# Side-chain edits to an antibody Fv designed against NAD(P)H-quinone oxidoreductase subunit M

Target, NAD(P)H-quinone oxidoreductase subunit M from Synechococcus sp.: MAETLLKSTTRHIRLFTARVENGDLVPDPEQLTLDLDPDNEFLWTEGTVTTIQTRFRDLVESYAGQPLNDYNLRRIGTELEGSIRELLQAGSLTYNPDCRVMNYSMGLPRTPELL

Starting Fv: VH: EVQLVQSGAEVKKPGESLKISCKGSGYSITVYPIGWVRQMPGKGLEWMGMILMQDNAIRYSPSFQGQVTISADKSITTAYLQWSSLKASDTAMYYCARGTGFGFGSGLDPWGQGTLVTVSS VL: DIVMTQTPLSSPVTLGQPASISCRSSQSLLLSDGDSDLSWLQQRPGQPPRLLIYKASNRFSGVPDRFSGSGAGTDFTLKISRVEAEDVGVYYCMQTLQLPYTFGGGTKVEIK

Modelled complex:
Amino acid sequence: MAETLLKSTTRHIRLFTARVENGDLVPDPEQLTLDLDPDNEFLWTEGTVTTIQTRFRDLVESYAGQPLNDYNLRRIGTELEGSIRELLQAGSLTYNPDCRVMNYSMGLPRTPELL
Amino acid sequence: EVQLVQSGAEVKKPGESLKISCKGSGYSITVYPIGWVRQMPGKGLEWMGMILMQDNAIRYSPSFQGQVTISADKSITTAYLQWSSLKASDTAMYYCARGTGFGFGSGLDPWGQGTLVTVSS
Amino acid sequence: DIVMTQTPLSSPVTLGQPASISCRSSQSLLLSDGDSDLSWLQQRPGQPPRLLIYKASNRFSGVPDRFSGSGAGTDFTLKISRVEAEDVGVYYCMQTLQLPYTFGGGTKVEIK
Repeated sequence: MAETLLKSTTRHIRLFTARVENGDLVPDPEQLTLDLDPDNEFLWTEGTVTTIQTRFRDLVESYAGQPLNDYNLRRIGTELEGSIRELLQAGSLTYNPDCRVMNYSMGLPRTPELL
Repeated sequence: EVQLVQSGAEVKKPGESLKISCKGSGYSITVYPIGWVRQMPGKGLEWMGMILMQDNAIRYSPSFQGQVTISADKSITTAYLQWSSLKASDTAMYYCARGTGFGFGSGLDPWGQGTLVTVSS
Repeated sequence: DIVMTQTPLSSPVTLGQPASISCRSSQSLLLSDGDSDLSWLQQRPGQPPRLLIYKASNRFSGVPDRFSGSGAGTDFTLKISRVEAEDVGVYYCMQTLQLPYTFGGGTKVEIK
């Protein structure tokens, strides 16, 4: 039987119940993979990537013992959108000036997995 | 468990400088904002500004811009609030709190124990 | 700046009775996902504030279920279903939708 692949998409966050093998997403109900800012709307630095990855880990750990279902994936994605908004408010994250002409990017996961 | 421990109470005279500290402990402290909140005697809470240590990103409330300096030392997970010249009107309780826009729901937690600053002649 | 208005200023209540605190914002706190960026804090006498409710209705870890938050957009309510002696203190609403973050003026809950 094929493993179930759950997906949640918000404006800047895609989440998959999957692991990464050789650059490919492989369904995995026990692991969560994050595709961050697939449309390249923001300019990411090592610092802002570290911040989001660390917050993602903390957030997923706060769901320990809860199922990885559509509802919880959407909640996690929404919380990460909030983290992006906080980075924008703090001035750590800025808009990519080329985003408006690059809305069609071929987005691969920036941080394919954290767990 | 995440904790914020502030420096002790201060009694100062007008015109003196002061730097108070807020040391965070626990996992991930540098990737969440540390905010400063003033509570004047018998009054409510006022957000002064915040710092994100990971990126040294600092924001001030317009009411406090130019009145205080917010800084941090990431290597010891400590944020600072500093006055170059205290006024009697700076007498207040000063709290630090971890500000999370969305990391732990839009709120402030945990809070430091507070630092009482008394400025009198 | 988003102005946060709390009522009442003081809420004396008989032990075991409910208390209700209102908070109104000068502009909508609604996020694109339908949540509202509104928190409730409790400050007991002589203590730092603590988080009770986040995103209008979510109880923070360790907060008793007698505390509940409701509302969206501009109008919010904190309820204590049965006030206990330990609930004495000042309650603040706070918005974190945009800088500067702002608080309501506070509501003092006390036992009469």

Binder residues carry the prefix H: (heavy chain) or L: (light chain), and unprefixed residues belong to the target. Numbering runs sequentially along each chain and follows no antibody scheme. All structures and outcomes are computed, not measured.

The site is mostly helical. Along one stretch, H:Val31 rests on Thr51 and Thr54, H:Tyr32 lies against Arg55, and H:Ser28 and H:Tyr32 hydrogen-bond to Asp58. Along another, H:Pro33 meets Glu86, CDR-H2 covers Ala90 and the nearby loop residue Ser92, and CDR-L3 engages Gln89. Each candidate is made from, and compared with, the best design so far, called the template.

## 1. CDR-H2 and CDR-H3

With H:Q54E, H:G99L, H:T100S and H:G101F, the candidate ranks far lower than the starting template. In the template, H:Gln54 touches Gly47, H:Gly99 and H:Thr100 graze Glu86, and the H:Gly101 backbone hydrogen-bonds to Glu86. The edited Fv cannot be placed reliably. Replacing both glycines may restrict CDR-H3, but no single edit can be blamed.

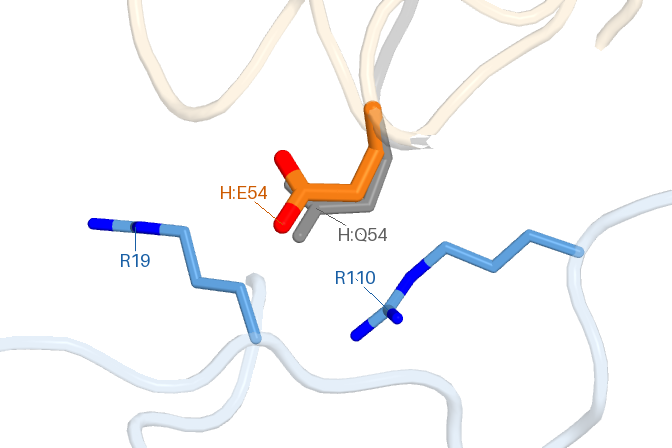
H:Q54E is shown with the old binder overlaid on the new pose, the old side chain gray, the new one orange, and target Arg19 and Arg110 blue. Each close-up shows one of several predicted models, with close polar atoms joined by dashes; only those that persist from model to model count as bonds in the text.

## 2. CDR-H1 and CDR-H2

H:Y32D with H:L52V gives a large predicted loss. H:Tyr32 had engaged Arg55 and Asp58, while H:Leu52 only brushed Arg55, Leu87 and Ser92. The new pose is uncertain, but aspartate plausibly suits position 32 poorly, since it removes the ring and brings negative charge near Asp58.

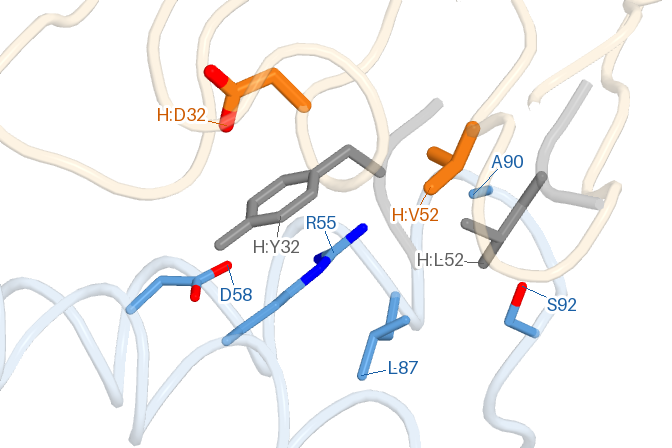
H:L52V and H:Y32D are shown with target Arg55, Asp58, Leu87, Ala90 and Ser92.

## 3. CDR-H1, CDR-H2 and CDR-L3

The candidate carrying H:Y32S, H:A57Y and L:Y101T comes out far behind in the prediction. It removes the tyrosines that hydrogen-bond to Asp58 and Gln89, and adds a bulky ring where H:Ala57 meets Ala90. Serine and threonine may be too short to replace those bonds, although no dependable pose is available to confirm this.

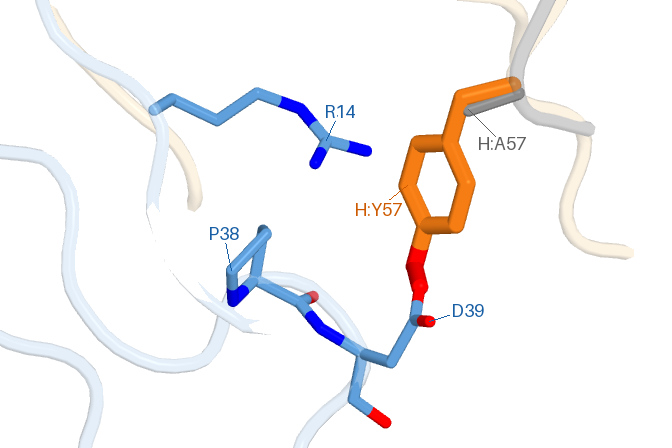
H:A57Y is shown with target Arg14, Pro38 and Asp39, the old binder overlaid on the new pose.

## 4. CDR-L3

L:L99N and L:Y101Q leave the ranking essentially unchanged, and the template stays. Where L:Leu99 lay against Gln89, asparagine hydrogen-bonds to that residue's backbone, while L:Gln101 loses the tyrosine's bond to Gln89. Elsewhere, H:Phe102 gains contact with Leu59 and H:Tyr27 leaves Asp58, among other shifts. The gains and losses appear to cancel.

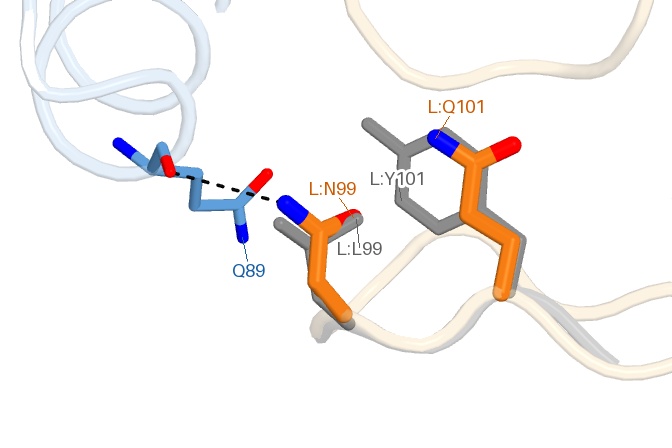
L:L99N and L:Y101Q are shown with target Gln89.

## 5. CDR-H2 and CDR-H3

Combining H:D55I and H:G101F produces a large predicted loss. H:Asp55 had touched Gly47 and hydrogen-bonded to Ser92, and the H:Gly101 backbone had bonded to Glu86. An isoleucine side chain cannot hydrogen-bond, which may matter on this polar patch, but the pose is unresolved and the edits cannot be separated.

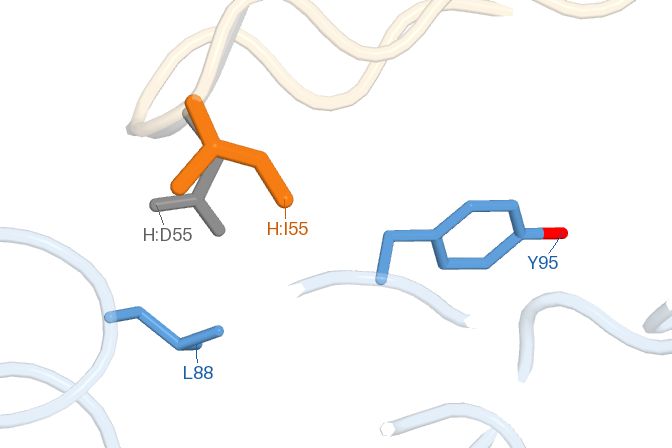
H:D55I is shown with target Leu88 and Tyr95, the old binder overlaid on the new pose.

## 6. CDR-H2 and CDR-H3

With H:D55E, H:G99L and H:T100Q, the Fv ranks far lower. The acid beside Gly47 and Ser92 lengthens, and the residues at the edge of Glu86 become bulkier. Crowding in CDR-H3 is possible, but the placement is too doubtful for its contacts to explain the result.

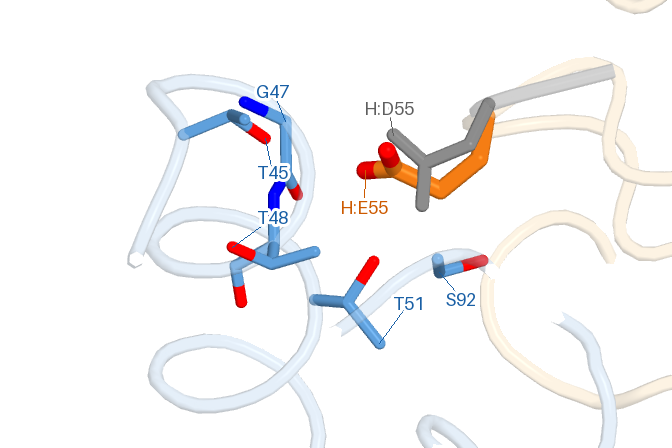
H:D55E is shown with target Thr45, Gly47, Thr48, Thr51 and Ser92.

## 7. The heavy-chain CDRs

H:P33F, H:Q54S, H:A57I and H:G99L together put the candidate far behind in the prediction. The compact H:Pro33, H:Ala57 and H:Gly99, which sit by Glu86 or Ala90, all grow, while the side chain touching Gly47 shortens. No credible pose emerges, perhaps because the added bulk holds the heavy chain away from the helix.

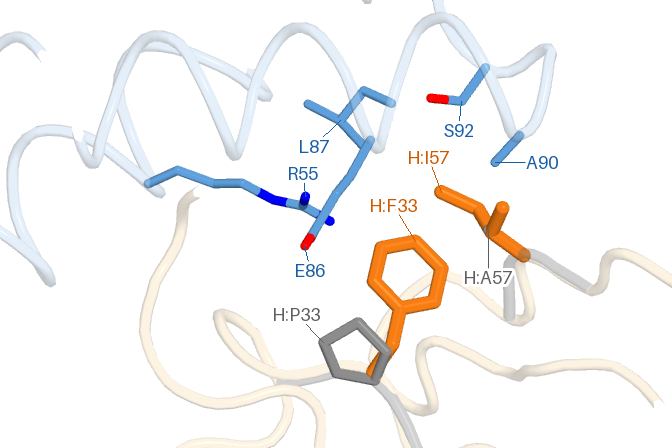
H:A57I and H:P33F are shown with target Arg55, Glu86, Leu87, Ala90 and Ser92, the old binder overlaid on the new pose.

## 8. CDR-H2, CDR-H3 and CDR-L2

The edits H:R59Y, H:T100K, H:G103Q and L:K55Q bring a large predicted loss. H:Arg59 had hydrogen-bonded to the backbone of Gln89 and Ala90, whereas the other positions only skimmed the target. Losing arginine's long, flexible hydrogen-bond donor may contribute, though the new complex is too uncertain to interpret.

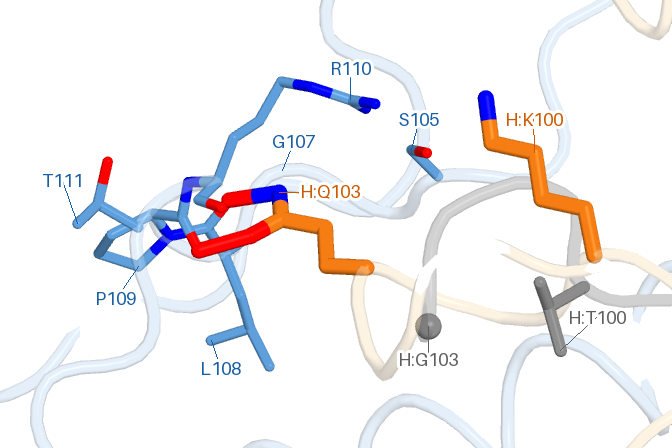
H:G103Q and H:T100K are shown with target Ser105 and Gly107 through Thr111, the old binder overlaid on the new pose.

## 9. CDR-H2, CDR-H3 and CDR-L2

A candidate with H:D55E, H:G99L, H:G101F and L:F60A ranks lower, so the starting Fv remains the template. H:Glu55 exchanges the hydrogen bond to Ser92 for bonds to Thr51 and the Thr48 backbone. H:Phe101 lies against Arg55, Ser83 and Glu86 but lacks the glycine's backbone bond to Glu86. H:Leu99 only grazes Glu86, and light-chain position 60 has no lasting contact before or after.

Elsewhere, H:Met50 and H:Ala57 leave Ala90, and L:Leu31 leaves Arg85. These losses may outweigh the new contacts.

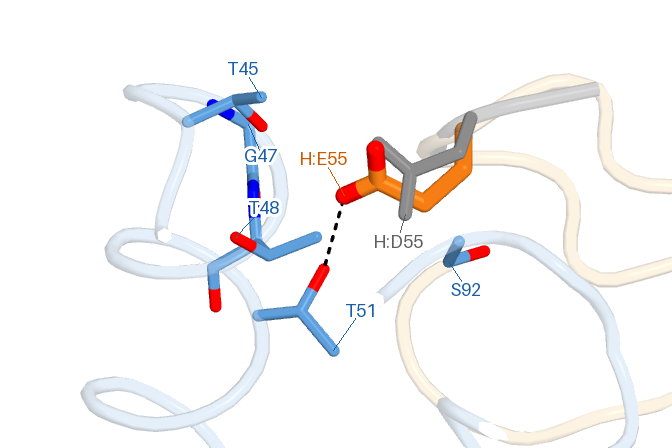
H:D55E is shown with target Thr45, Gly47, Thr48, Thr51 and Ser92.

## 10. CDR-H3, CDR-L1 and CDR-L2

With H:F102H, H:F104L, L:D33S and L:F60A, the candidate ranks higher and becomes the template. H:Phe104 had no stable contact, whereas leucine settles against Arg85, Glu86 and Gln89. A smaller, branched side chain may fit better along the methylene groups of these long polar residues.

H:His102 stays at the fringe of Glu79, L:Ser33 has less contact with Thr78 than the aspartate did, and L:Ala60 remains unengaged. The contacts point to H:F104L, but its effect is not isolated.

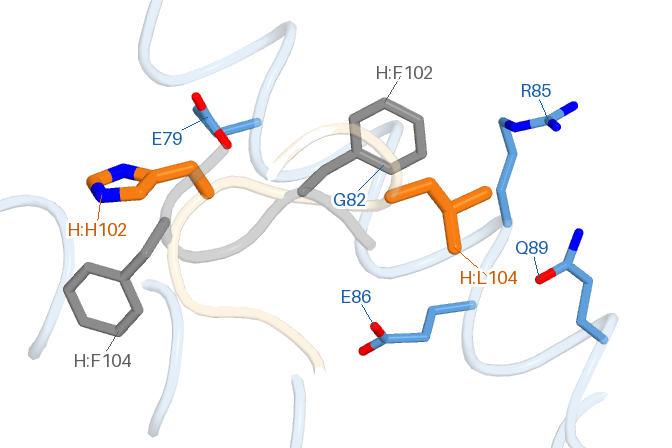
H:F104L and H:F102H are shown with target Glu79, Gly82, Arg85, Glu86 and Gln89, the old binder overlaid on the new pose.

## 11. CDR-H1 and CDR-H3

H:Y27K, H:G99N and H:G101F yield a predicted gain, and all are carried forward. H:Tyr27 simply leaned on Asp58, but lysine forms salt bridges with Asp58 and Glu61, acids about a helical turn apart. H:Asn99 hydrogen-bonds to Glu86, which glycine hardly reached. H:Phe101 meets Ser62, where this template's glycine had no persistent contact.

The added charge pairing and packing seem to outweigh the loss of the H:Arg59 bond to Ala90, the L:Tyr101 bond to Gln89 and a salt bridge from L:Lys55 to Glu79. H:G101F also appears in candidates 1, 5 and 9, so an edit cannot be judged from unfavorable combinations alone.

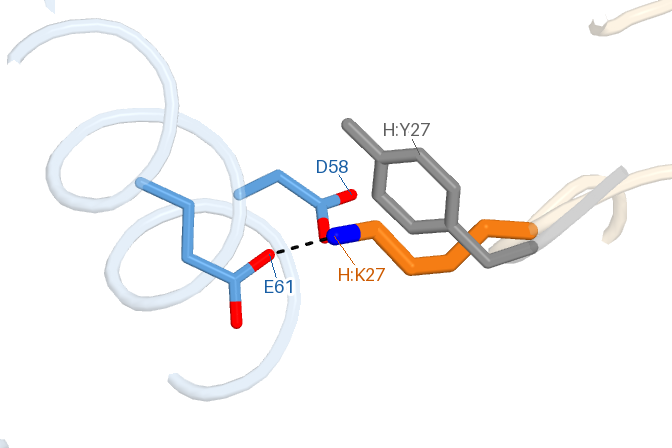
H:Y27K is shown with target Asp58 and Glu61.

## 12. CDR-H2 and CDR-L1

The pair H:D55E and L:S36Y comes out behind in the prediction and is not kept. Glutamate retains the hydrogen bond to Ser92 and adds bonds to Thr48 and Thr51, while light-chain position 36 makes no steady contact in either form. However, H:Asn99 loses its bond to Glu86. That loss, or an indirect effect of the larger tyrosine, may explain the outcome.

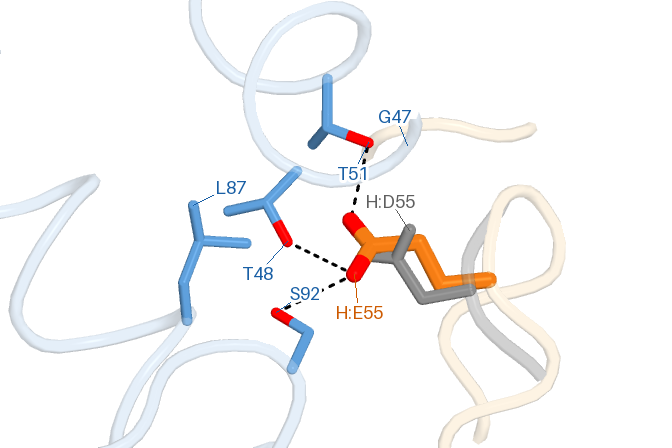
H:D55E is shown with target Gly47, Thr48, Thr51, Leu87 and Ser92.

## 13. CDR-H2 and CDR-H3

Introducing H:D55Q and H:L104T causes a large predicted loss. In the template, H:Asp55 bonds to Ser92, and H:Leu104 covers Gly82, Arg85 and Glu86, with a backbone-to-backbone hydrogen bond to Gly82. The candidate has no trustworthy pose. Threonine may be too short and polar to replace leucine, and removing the charge at position 55 may also count.

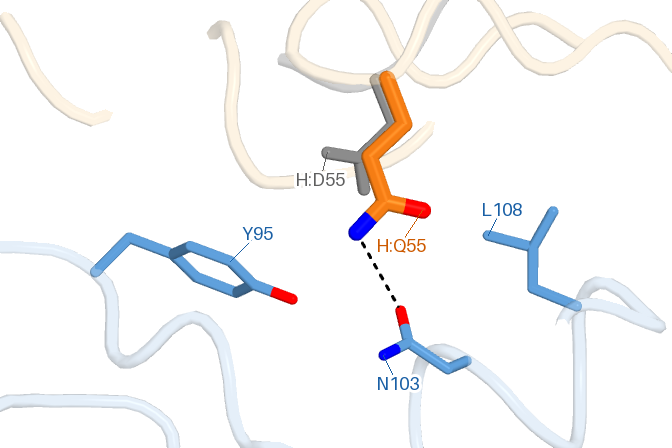
H:D55Q is shown with target Tyr95, Asn103 and Leu108, the old binder overlaid on the new pose.

## 14. CDR-H2 and CDR-H3

The pair H:D55E and H:S106G comes out ahead in the prediction and enters the template. Aspartate bonded to Ser92, whereas the longer glutamate lies along Gly47, Thr48 and Ser92 and hydrogen-bonds to Thr51. Position 106 has no stable target contact before or after. Packing is gained between H:Phe101 and Leu59, H:His102 and Glu79, and H:Val31 and Arg55, while H:Ala57 leaves Ala90 and L:Leu97 loses a backbone bond to Arg85.

Glycine may let CDR-H3 settle more closely. Because H:D55E also occurs in candidates 6, 9 and 12, any benefit from it probably depends on the accompanying residues.

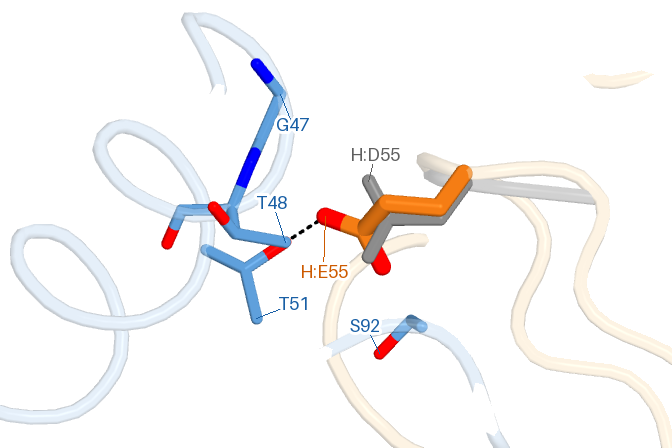
H:D55E is shown with target Gly47, Thr48, Thr51 and Ser92.

## 15. CDR-H1 and CDR-H3

With H:K27Y, H:N99L and H:H102F, the candidate ranks far lower. H:Tyr27 loses the lysine's salt bridges to Asp58 and Glu61. H:Leu99 still touches Glu86 but lacks the hydrogen bond, and H:Phe102 gives up both bonding and packing at Glu79. Each edit deprives a target acid of a polar partner, which probably explains the combined effect despite a new bond from H:Ser28 to Arg57.

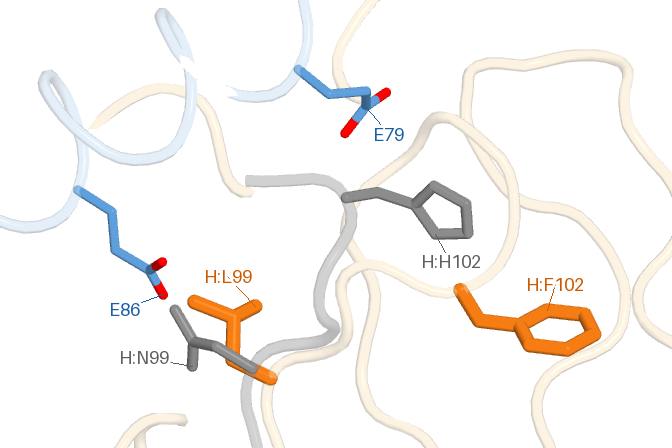
H:N99L and H:H102F are shown with target Glu79 and Glu86.

## 16. CDR-H1, CDR-H2 and CDR-L1

H:K27E, H:Y32W, H:E55N and L:L31Q result in a large predicted loss, and the template stands. The pose is unreliable, so any explanation rests on the old contacts. H:Glu27 could repel Asp58 and Glu61, H:Trp32 lacks the tyrosine hydroxyl suited to Asp58, and H:Asn55 may fall short of Thr51. L:Leu31 had only brushed Arg85.

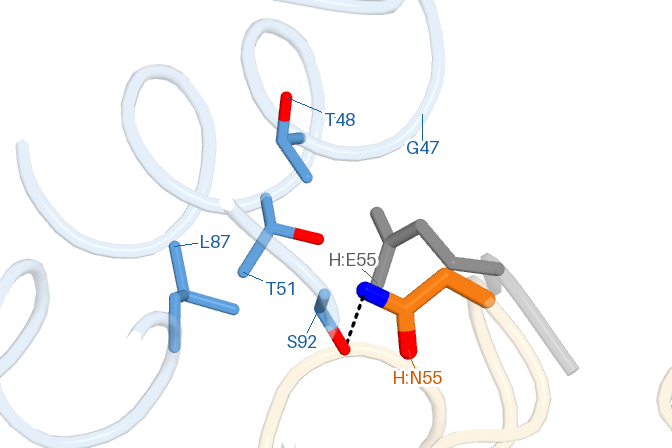
H:E55N is shown with target Gly47, Thr48, Thr51, Leu87 and Ser92.

## The resulting design and what the target favors

Candidate 14 is the best design overall and ranks far higher than the start, with a confidently predicted interface. It carries H:Y27K, H:D55E, H:G99N, H:G101F, H:F102H, H:F104L, H:S106G, L:D33S and L:F60A.

Final Fv: VH: EVQLVQSGAEVKKPGESLKISCKGSGKSITVYPIGWVRQMPGKGLEWMGMILMQENAIRYSPSFQGQVTISADKSITTAYLQWSSLKASDTAMYYCARNTFHGLGGGLDPWGQGTLVTVSS VL: DIVMTQTPLSSPVTLGQPASISCRSSQSLLLSSGDSDLSWLQQRPGQPPRLLIYKASNRASGVPDRFSGSGAGTDFTLKISRVEAEDVGVYYCMQTLQLPYTFGGGTKVEIK

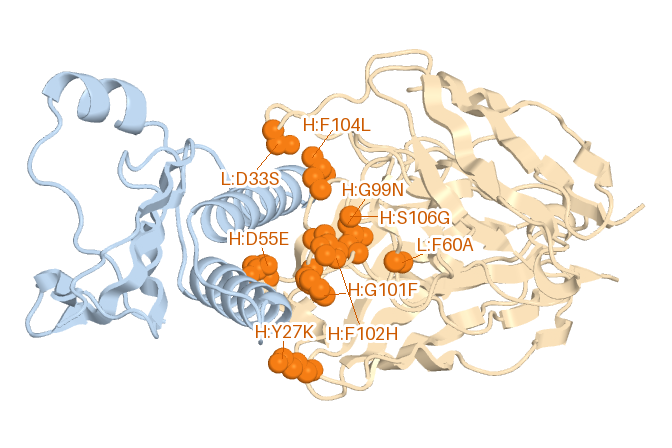
The whole final complex is shown with the target pale blue, the binder pale orange and the side chains that differ from the start as orange spheres.

The predictions favor charged or hydrogen-bonding partners for the target's acids. H:Lys27 pairs with Asp58 and Glu61, H:Ser28 and H:Tyr32 with Asp58, H:Asn99 with Glu86, and H:His102 and L:Lys55 with Glu79. They also favor nonpolar side chains sized to the helical surface: H:Val31 on Thr51, Thr54 and Arg55, H:Phe101 on Leu59 and Ser62, and H:Leu104 over Gly82, Arg85 and Glu86.

Every template has an acid at heavy-chain position 55, near Ser92, and the best combines glutamate there with H:Gly106. H:Met50, H:Arg59 and CDR-L3 surround Gln89, where the light chain tolerates some exchange for polar side chains.

Because edits always come in groups, preferences at single positions remain inferences. Within that limit, the predictions disfavor replacing H:Tyr32, putting leucine at heavy-chain position 99, enlarging H:Ala57, neutralizing heavy-chain position 55, and stripping the target's acids of their polar partners.